Q: The target is a bacterial nuclear transport factor 2 family protein: MKMTYDEFAAWIDEYFEVFNKYGQDPDEIHRMDKYFSKDVVYNPYIAYVGKVEGRENWYKVLTSHPSGIERLTPEHLVIDERQQVFVAQIRTDIIDRDTQELLLTKRYLCRYPLVEEEGAMKIARLDFFWEILPTGALEIDDVFERDWKKNPDGPQRLES

The starting nanobody, numbered sequentially rather than by an antibody scheme, is: QLQLVESGGGLVQAGGSMRLSCAASGTSKVGPDGWHRQAPGKQRELVAKIFKGVDIYDDSVKGRFTISRDNTKNTVYLQMNSLKVEDTAVYYCAAFDMSRNFHVYWGQGTQVTVSS

A: All structures and binding changes here are computed predictions, not experimental observations.

Q: What does the first trial, Gly31→Ile + Phe96→Ser, do to the binder?

A: Predicted affinity falls, and the starting design stays. In CDR1, Gly31 only grazes target Gln156, while Phe96 in CDR3 rests on target Ile46 and Val49. The variant has no reliable pose, so its contacts are unknown. Serine may leave that hydrophobic patch uncovered, but the added bulk at binder position 31 could also matter.

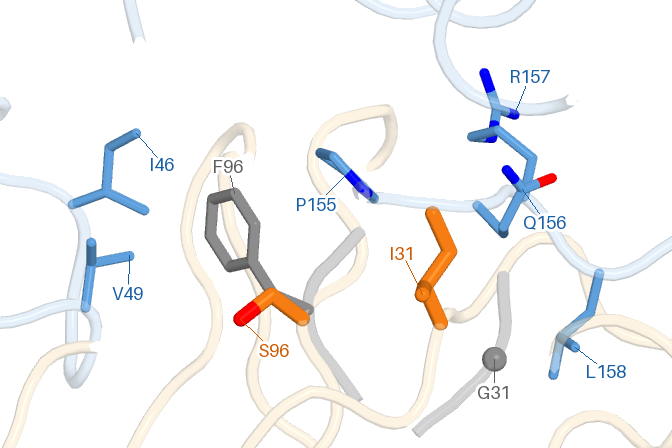
Gly31→Ile + Phe96→Ser near target Ile46, Val49 and Gln156, with old side chains gray, new ones orange and target residues blue. The close-ups each come from a single predicted structure, whose polar contacts are dashed; the text goes by what most predictions agree on, which may be fewer bonds.

Q: How about Val54→Ser + Ile56→Asp, both in CDR2?

A: This variant is predicted to bind far worse. The binder's Val54 sits against Asn57, Lys60 and Val61 on a target helix, and its Ile56 meets target Val52. No dependable structure emerges, but putting polar groups on these surfaces probably sacrifices hydrophobic packing.

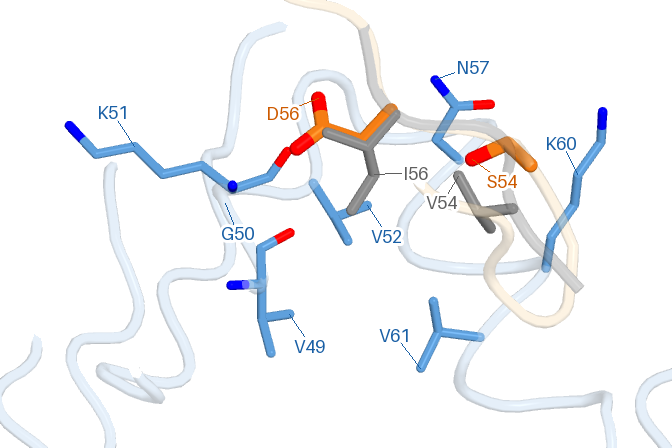
Val54→Ser + Ile56→Asp beside target Val52, Asn57, Lys60 and Val61.

Q: And Lys29→Tyr + Val54→Tyr?

A: Predicted affinity falls sharply. Replacing Lys29 in CDR1 removes a salt bridge to target Asp142, and a large ring takes the place of the binder's compact Val54 against the target helix. Crowding is plausible, though the variant's placement is too uncertain to show it.

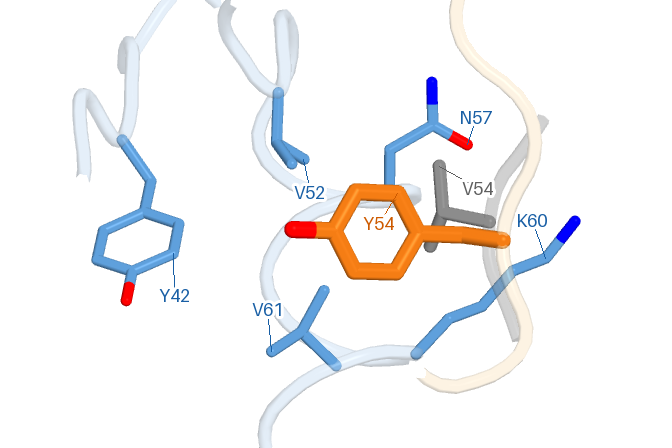
Val54→Tyr with target Asn57, Lys60 and Val61.

Q: What comes of Ser28→Tyr + Phe51→Ser?

A: The pair is predicted to destabilize the complex greatly. Ser28 in CDR1 hardly reaches the target, whereas Phe51 in CDR2 nestles among target Tyr42, Pro44, Val49 and Val52. With no trustworthy new pose, the lost ring is the likelier cause, since serine cannot fill that hydrophobic space.

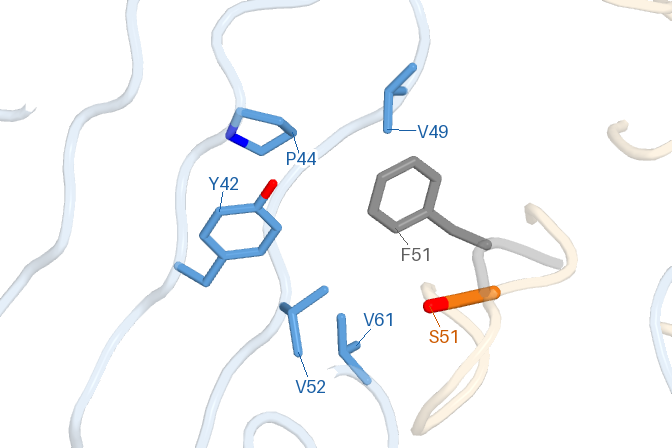
Phe51→Ser among target Tyr42, Pro44, Val49 and Val52.

Q: How does Val54→Leu + Ser99→Leu fare?

A: It is predicted to bind much worse, and its new contacts are unresolved. Leucine keeps binder position 54 hydrophobic, but it is longer than valine and branches differently, so it may fit the helix poorly. The other leucine replaces CDR3's Ser99, which lies against target Glu139, a charged neighbor that may not suit it.

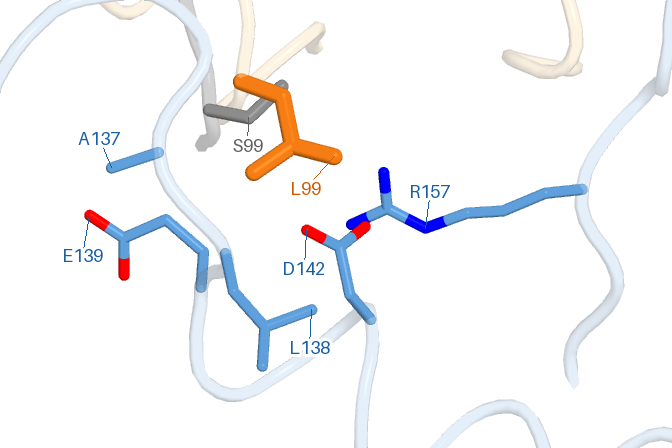
Ser99→Leu near target Ala137, Leu138 and Glu139.

Q: What about Lys29→Asp + Ile56→Val?

A: Predicted affinity falls steeply. Aspartate could turn the salt bridge with target Asp142 into repulsion, while valine shortens the side chain that reaches target Val52. The variant cannot be placed reliably, and either edit could be responsible.

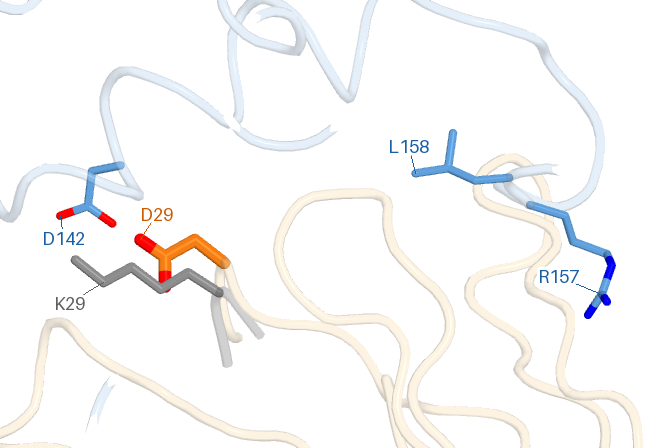
Lys29→Asp with target Asp142, Arg157 and Leu158.

Q: What happens with Lys52→Phe alone?

A: Predicted affinity rises, making this the best design so far. In CDR2, Lys52 lies against target Val61 and Trp148. Phenylalanine keeps those contacts, reaches target Trp130, Ile140 and Phe144, and makes a backbone hydrogen bond to target Ser64. This largely aromatic pocket seems to suit a neutral ring better than a charged amine, which is costly to remove from water. Elsewhere, binder Asp97 now sits near target Asp141, a like charge.

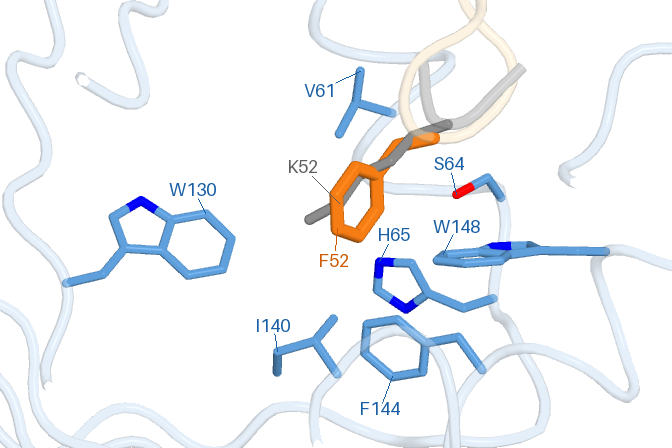
Lys52→Phe among target Val61, Ser64, Trp130, Ile140, Phe144 and Trp148.

Q: With that edit carried forward, what does Lys29→Val + Phe51→Val do?

A: The variant is predicted to bind far worse and is dropped. It gives up both the salt bridge to target Asp142 and the ring against target Tyr42, Pro44 and Val49. Valine is hydrophobic but may be too short to stand in for that ring, although no firm pose is available to check.

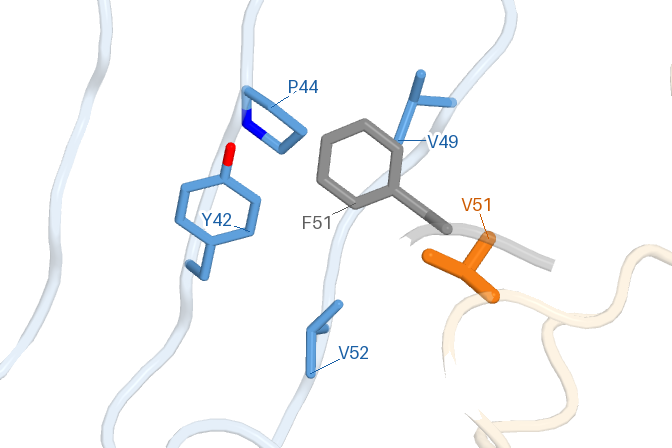
Phe51→Val beside target Tyr42, Pro44, Val49 and Val52.

Q: And Ile50→Tyr + Ile56→Glu?

A: These edits are predicted to destabilize the complex severely. Binder Ile50 has no consistent target contact, but its Ile56 now lies along the target loop from Val49 to Val52. The new arrangement is uncertain. Glutamate may pack poorly there and be repelled by nearby target Glu53, or tyrosine may disturb the shape of CDR2.

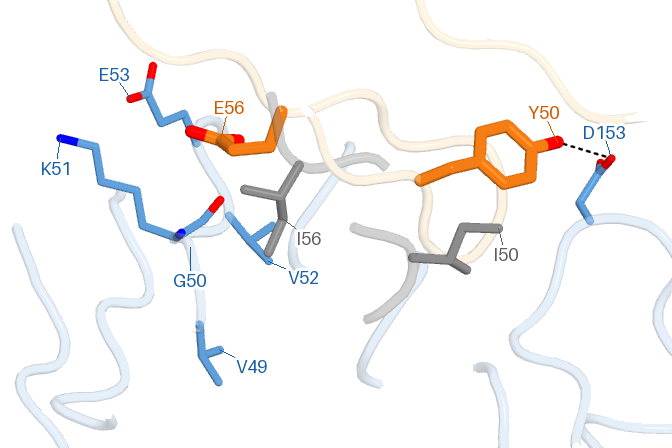
Ile50→Tyr + Ile56→Glu with the target loop from Val49 to Glu53.

Q: What is the result of Lys49→Phe + Asp97→Gln?

A: It is predicted to bind better, and both edits are kept. In CDR2, phenylalanine meets target Val49 as lysine did, but without a charge. In CDR3, glutamine only brushes target Asp141 and removes the pairing of like charges. Framework His36 also gains a hydrogen bond to the backbone of target Tyr48. Better hydrophobic matching and less repulsion may both help, and this trial cannot separate them.

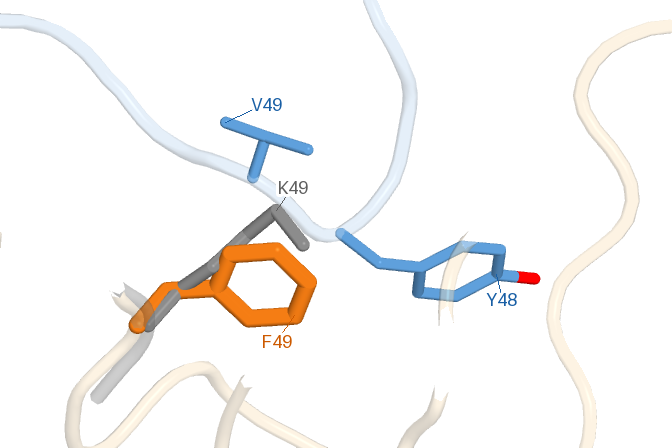
Lys49→Phe next to target Tyr48 and Val49.

Q: What does Lys29→Asn do by itself?

A: Predicted affinity is about unchanged, so the lysine stays. It forms a salt bridge with target Asp142 and leans on target Glu145, while asparagine merely skims target Glu145, Lys149 and Asn151. The bridge therefore looks dispensable in this design. That casts suspicion on the partner edits in earlier trials at this position, though tyrosine, aspartate and valine could carry penalties of their own.

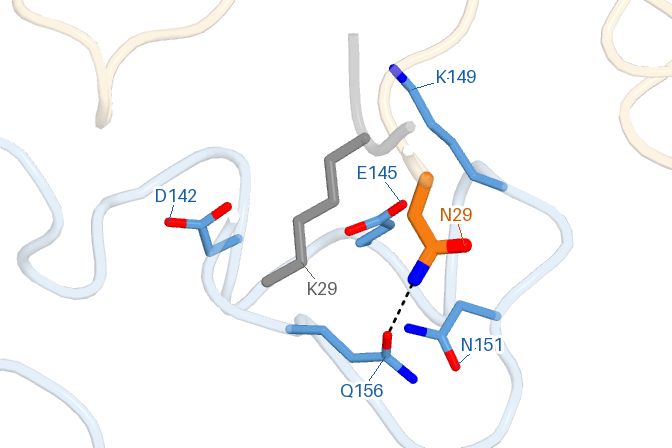
Lys29→Asn near target Asp142, Glu145, Lys149 and Asn151.

Q: How about Phe52→Trp + Asn101→Glu?

A: The variant is predicted to bind about equally well, and neither edit is adopted. Tryptophan retains the contacts with target Val61, Ser64, Ile140 and Trp148 and adds target Trp130 and Phe144, which phenylalanine misses in the best design so far. In CDR3, Asn101 scarcely meets target Ile132 and Thr135, whereas glutamate presses on the former and hydrogen bonds to the latter. The extra contacts do not explain the unchanged outcome.

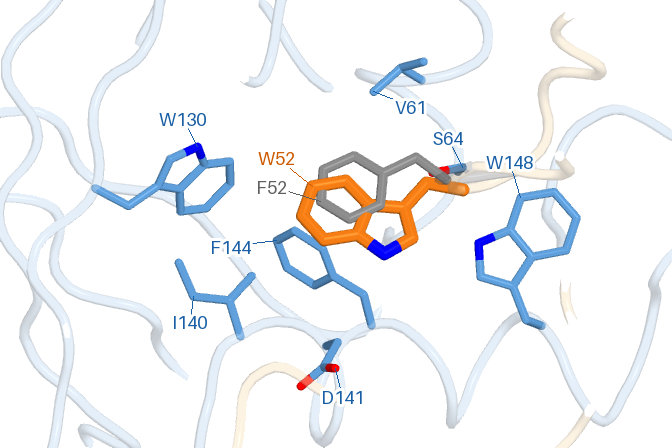
Phe52→Trp among target Val61, Trp130, Ile140, Phe144 and Trp148.

Q: What follows from Gly53→Leu + Asp55→Glu?

A: Together they are predicted to stabilize the complex, and both carry forward. Binder Gly53 has no lasting target contact, but leucine reaches target Ser64 and Trp148, and the neighboring binder Phe52 picks up target His65 and Phe144. Neither acid at binder position 55 steadily engages the target. Fuller packing around the aromatic pocket is the likely reason, although the leucine is not tested alone.

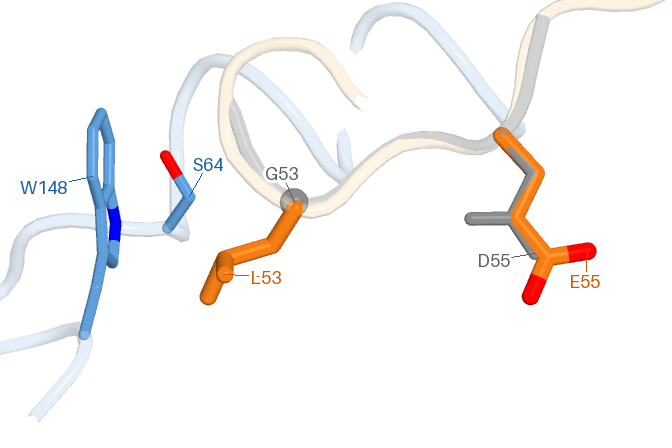
Gly53→Leu + Asp55→Glu with target Ser64 and Trp148.

Q: And the single edit Val54→His?

A: Predicted affinity falls a long way, this time attributable to one position. Valine fits against target Asn57, Lys60 and Val61, while the histidine variant has no settled pose. Serine, tyrosine and leucine here also accompany large predicted losses, which suggests a tight site favoring a small, branched, nonpolar side chain.

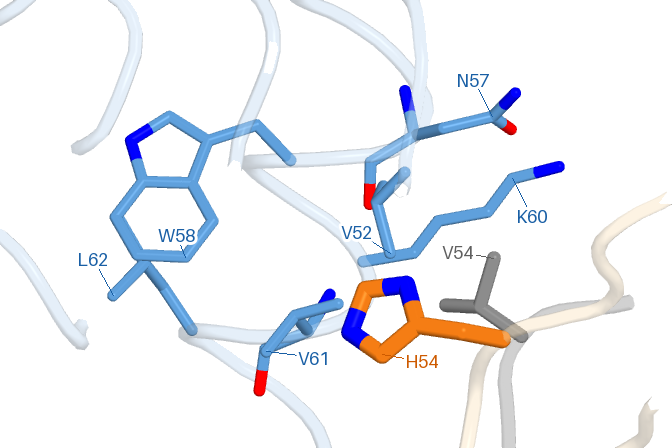
Val54→His beside target Asn57, Lys60 and Val61.

Q: What does Phe51→Tyr + Ser99→Tyr give?

A: A design predicted to bind much worse. Binder Tyr51 hydrogen bonds to target Tyr42 and gains target Val52 and Val61, but loses phenylalanine's contacts with target Pro44 and Ile46. Binder Tyr99 meets target Trp130 and Asp141 instead of Glu139. The hydroxyl at position 51 may displace its ring, or the bulk at 99 may upset CDR3. A new hydrogen bond need not pay for rearranged packing.

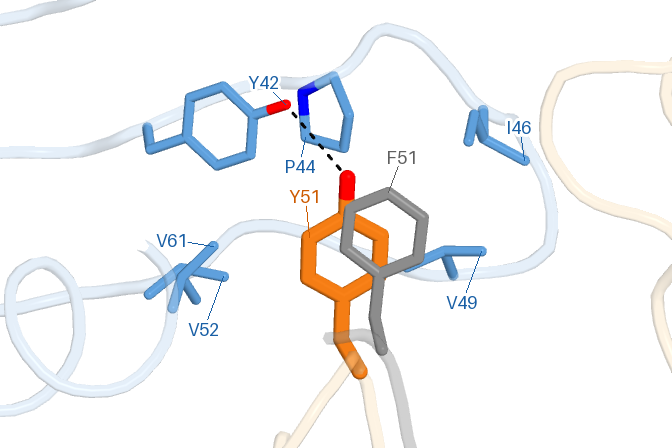
Phe51→Tyr among target Tyr42, Pro44, Ile46, Val49, Val52 and Val61.

Q: How does Leu53→Thr + Ile56→His turn out?

A: It is predicted to destabilize the complex. Threonine touches target Asp153 in place of Ser64 and Trp148. Histidine keeps target Gly50 and Lys51 but loses the flanking Val49 and Val52, and binder Phe51 slips off target Pro44 and Ile46. Both edits bring in more polar side chains, probably at the expense of hydrophobic packing across CDR2.

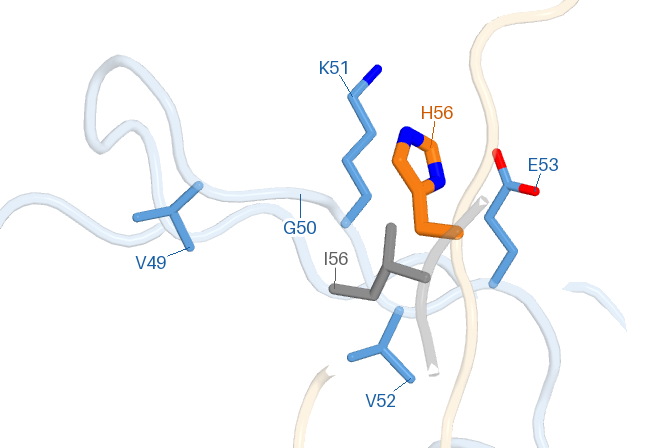
Ile56→His along target Val49, Gly50, Lys51 and Val52.

Q: What about Phe96→Leu + Met98→Trp in CDR3?

A: Predicted affinity rises, and this becomes the best design so far. Leucine preserves the contact with target Ile46. Tryptophan covers target Trp130, Glu139, Ile140 and Asp141 as methionine did and also reaches Ile46, though a backbone hydrogen bond to Asp141 disappears. Binder Ser99 gains a hydrogen bond with target Gly136, backbone to backbone. The smaller leucine may make room for the broad indole ring, but the credit belongs to the pair.

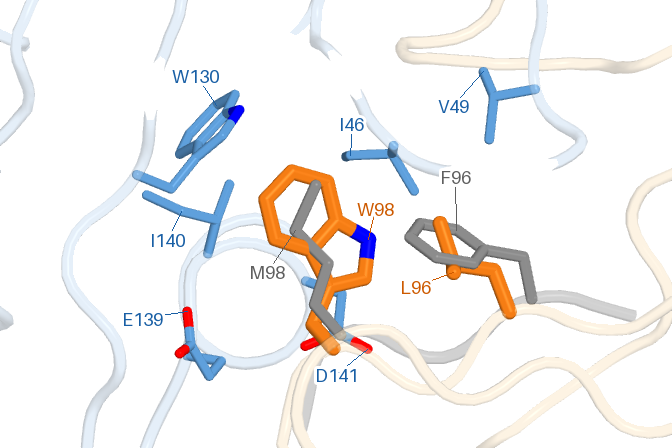
Phe96→Leu + Met98→Trp with target Ile46, Trp130, Glu139, Ile140 and Asp141.

Q: And Leu53→Gly + Trp98→Tyr?

A: This variant is predicted to bind worse and is set aside. Glycine gives up the packing against target Ser64 and Trp148. Tyrosine touches the same residues as tryptophan and restores the backbone hydrogen bond to target Asp141, yet the pose shifts and binder Ser99 loses its bond to target Gly136. The missing leucine, the smaller ring or both could account for the result.

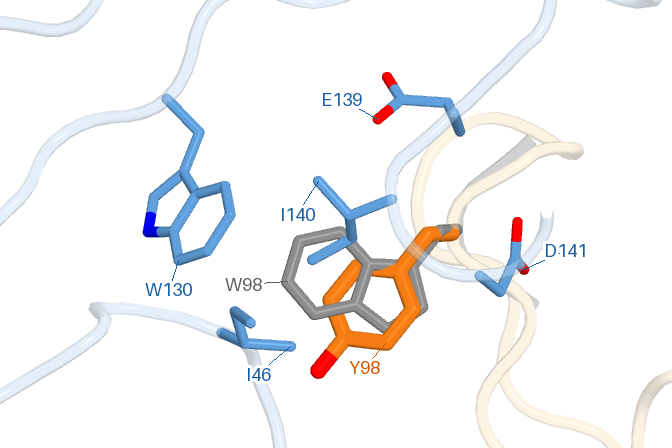
Trp98→Tyr beside target Ile46, Trp130, Glu139, Ile140 and Asp141.

Q: Which design is best overall?

A: The one carrying Lys49→Phe + Lys52→Phe + Gly53→Leu + Asp55→Glu + Phe96→Leu + Asp97→Gln + Met98→Trp. It is predicted to bind far better than the start, with a confidently modeled interface. Its sequence is: QLQLVESGGGLVQAGGSMRLSCAASGTSKVGPDGWHRQAPGKQRELVAFIFFLVEIYDDSVKGRFTISRDNTKNTVYLQMNSLKVEDTAVYYCAALQWSRNFHVYWGQGTQVTVSS

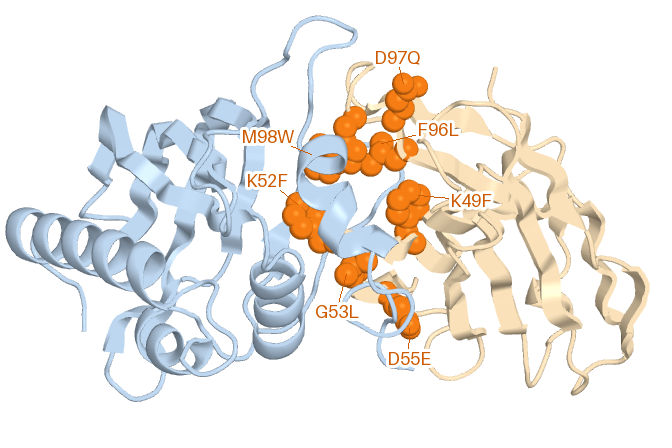
The whole final complex, with the target pale blue, the binder pale orange and side chains that differ from the start as orange spheres.

Q: So what does this target want from a binder?

A: The predictions favor a closely fitted, hydrophobic CDR2. The clearest evidence supports an aromatic ring at binder position 52, facing target Val61, Ile140 and Trp148, and a compact valine at binder position 54 against the helix. Paired edits also point to the binder's Phe51 by target Tyr42 and Pro44, its Leu53 by target Trp148, and its Phe49 and Ile56 by target Val49.

In CDR3, they favor a nonpolar residue at 96 and tryptophan at 98, which between them cover target Ile46 and Trp130, along with a neutral residue at 97 and the small serine at 99. The binder's His36, Val104 and Trp106 contact target Tyr48, though no trial tests them.

The predictions argue against shrinking or adding a hydroxyl to binder Phe51, replacing its Val54, or putting polar side chains at its positions 53 and 56. Acidic groups near target Asp141 and Asp142 also look best avoided. Matching shape on the nonpolar patches appears to matter more here than adding hydrogen bonds or salt bridges.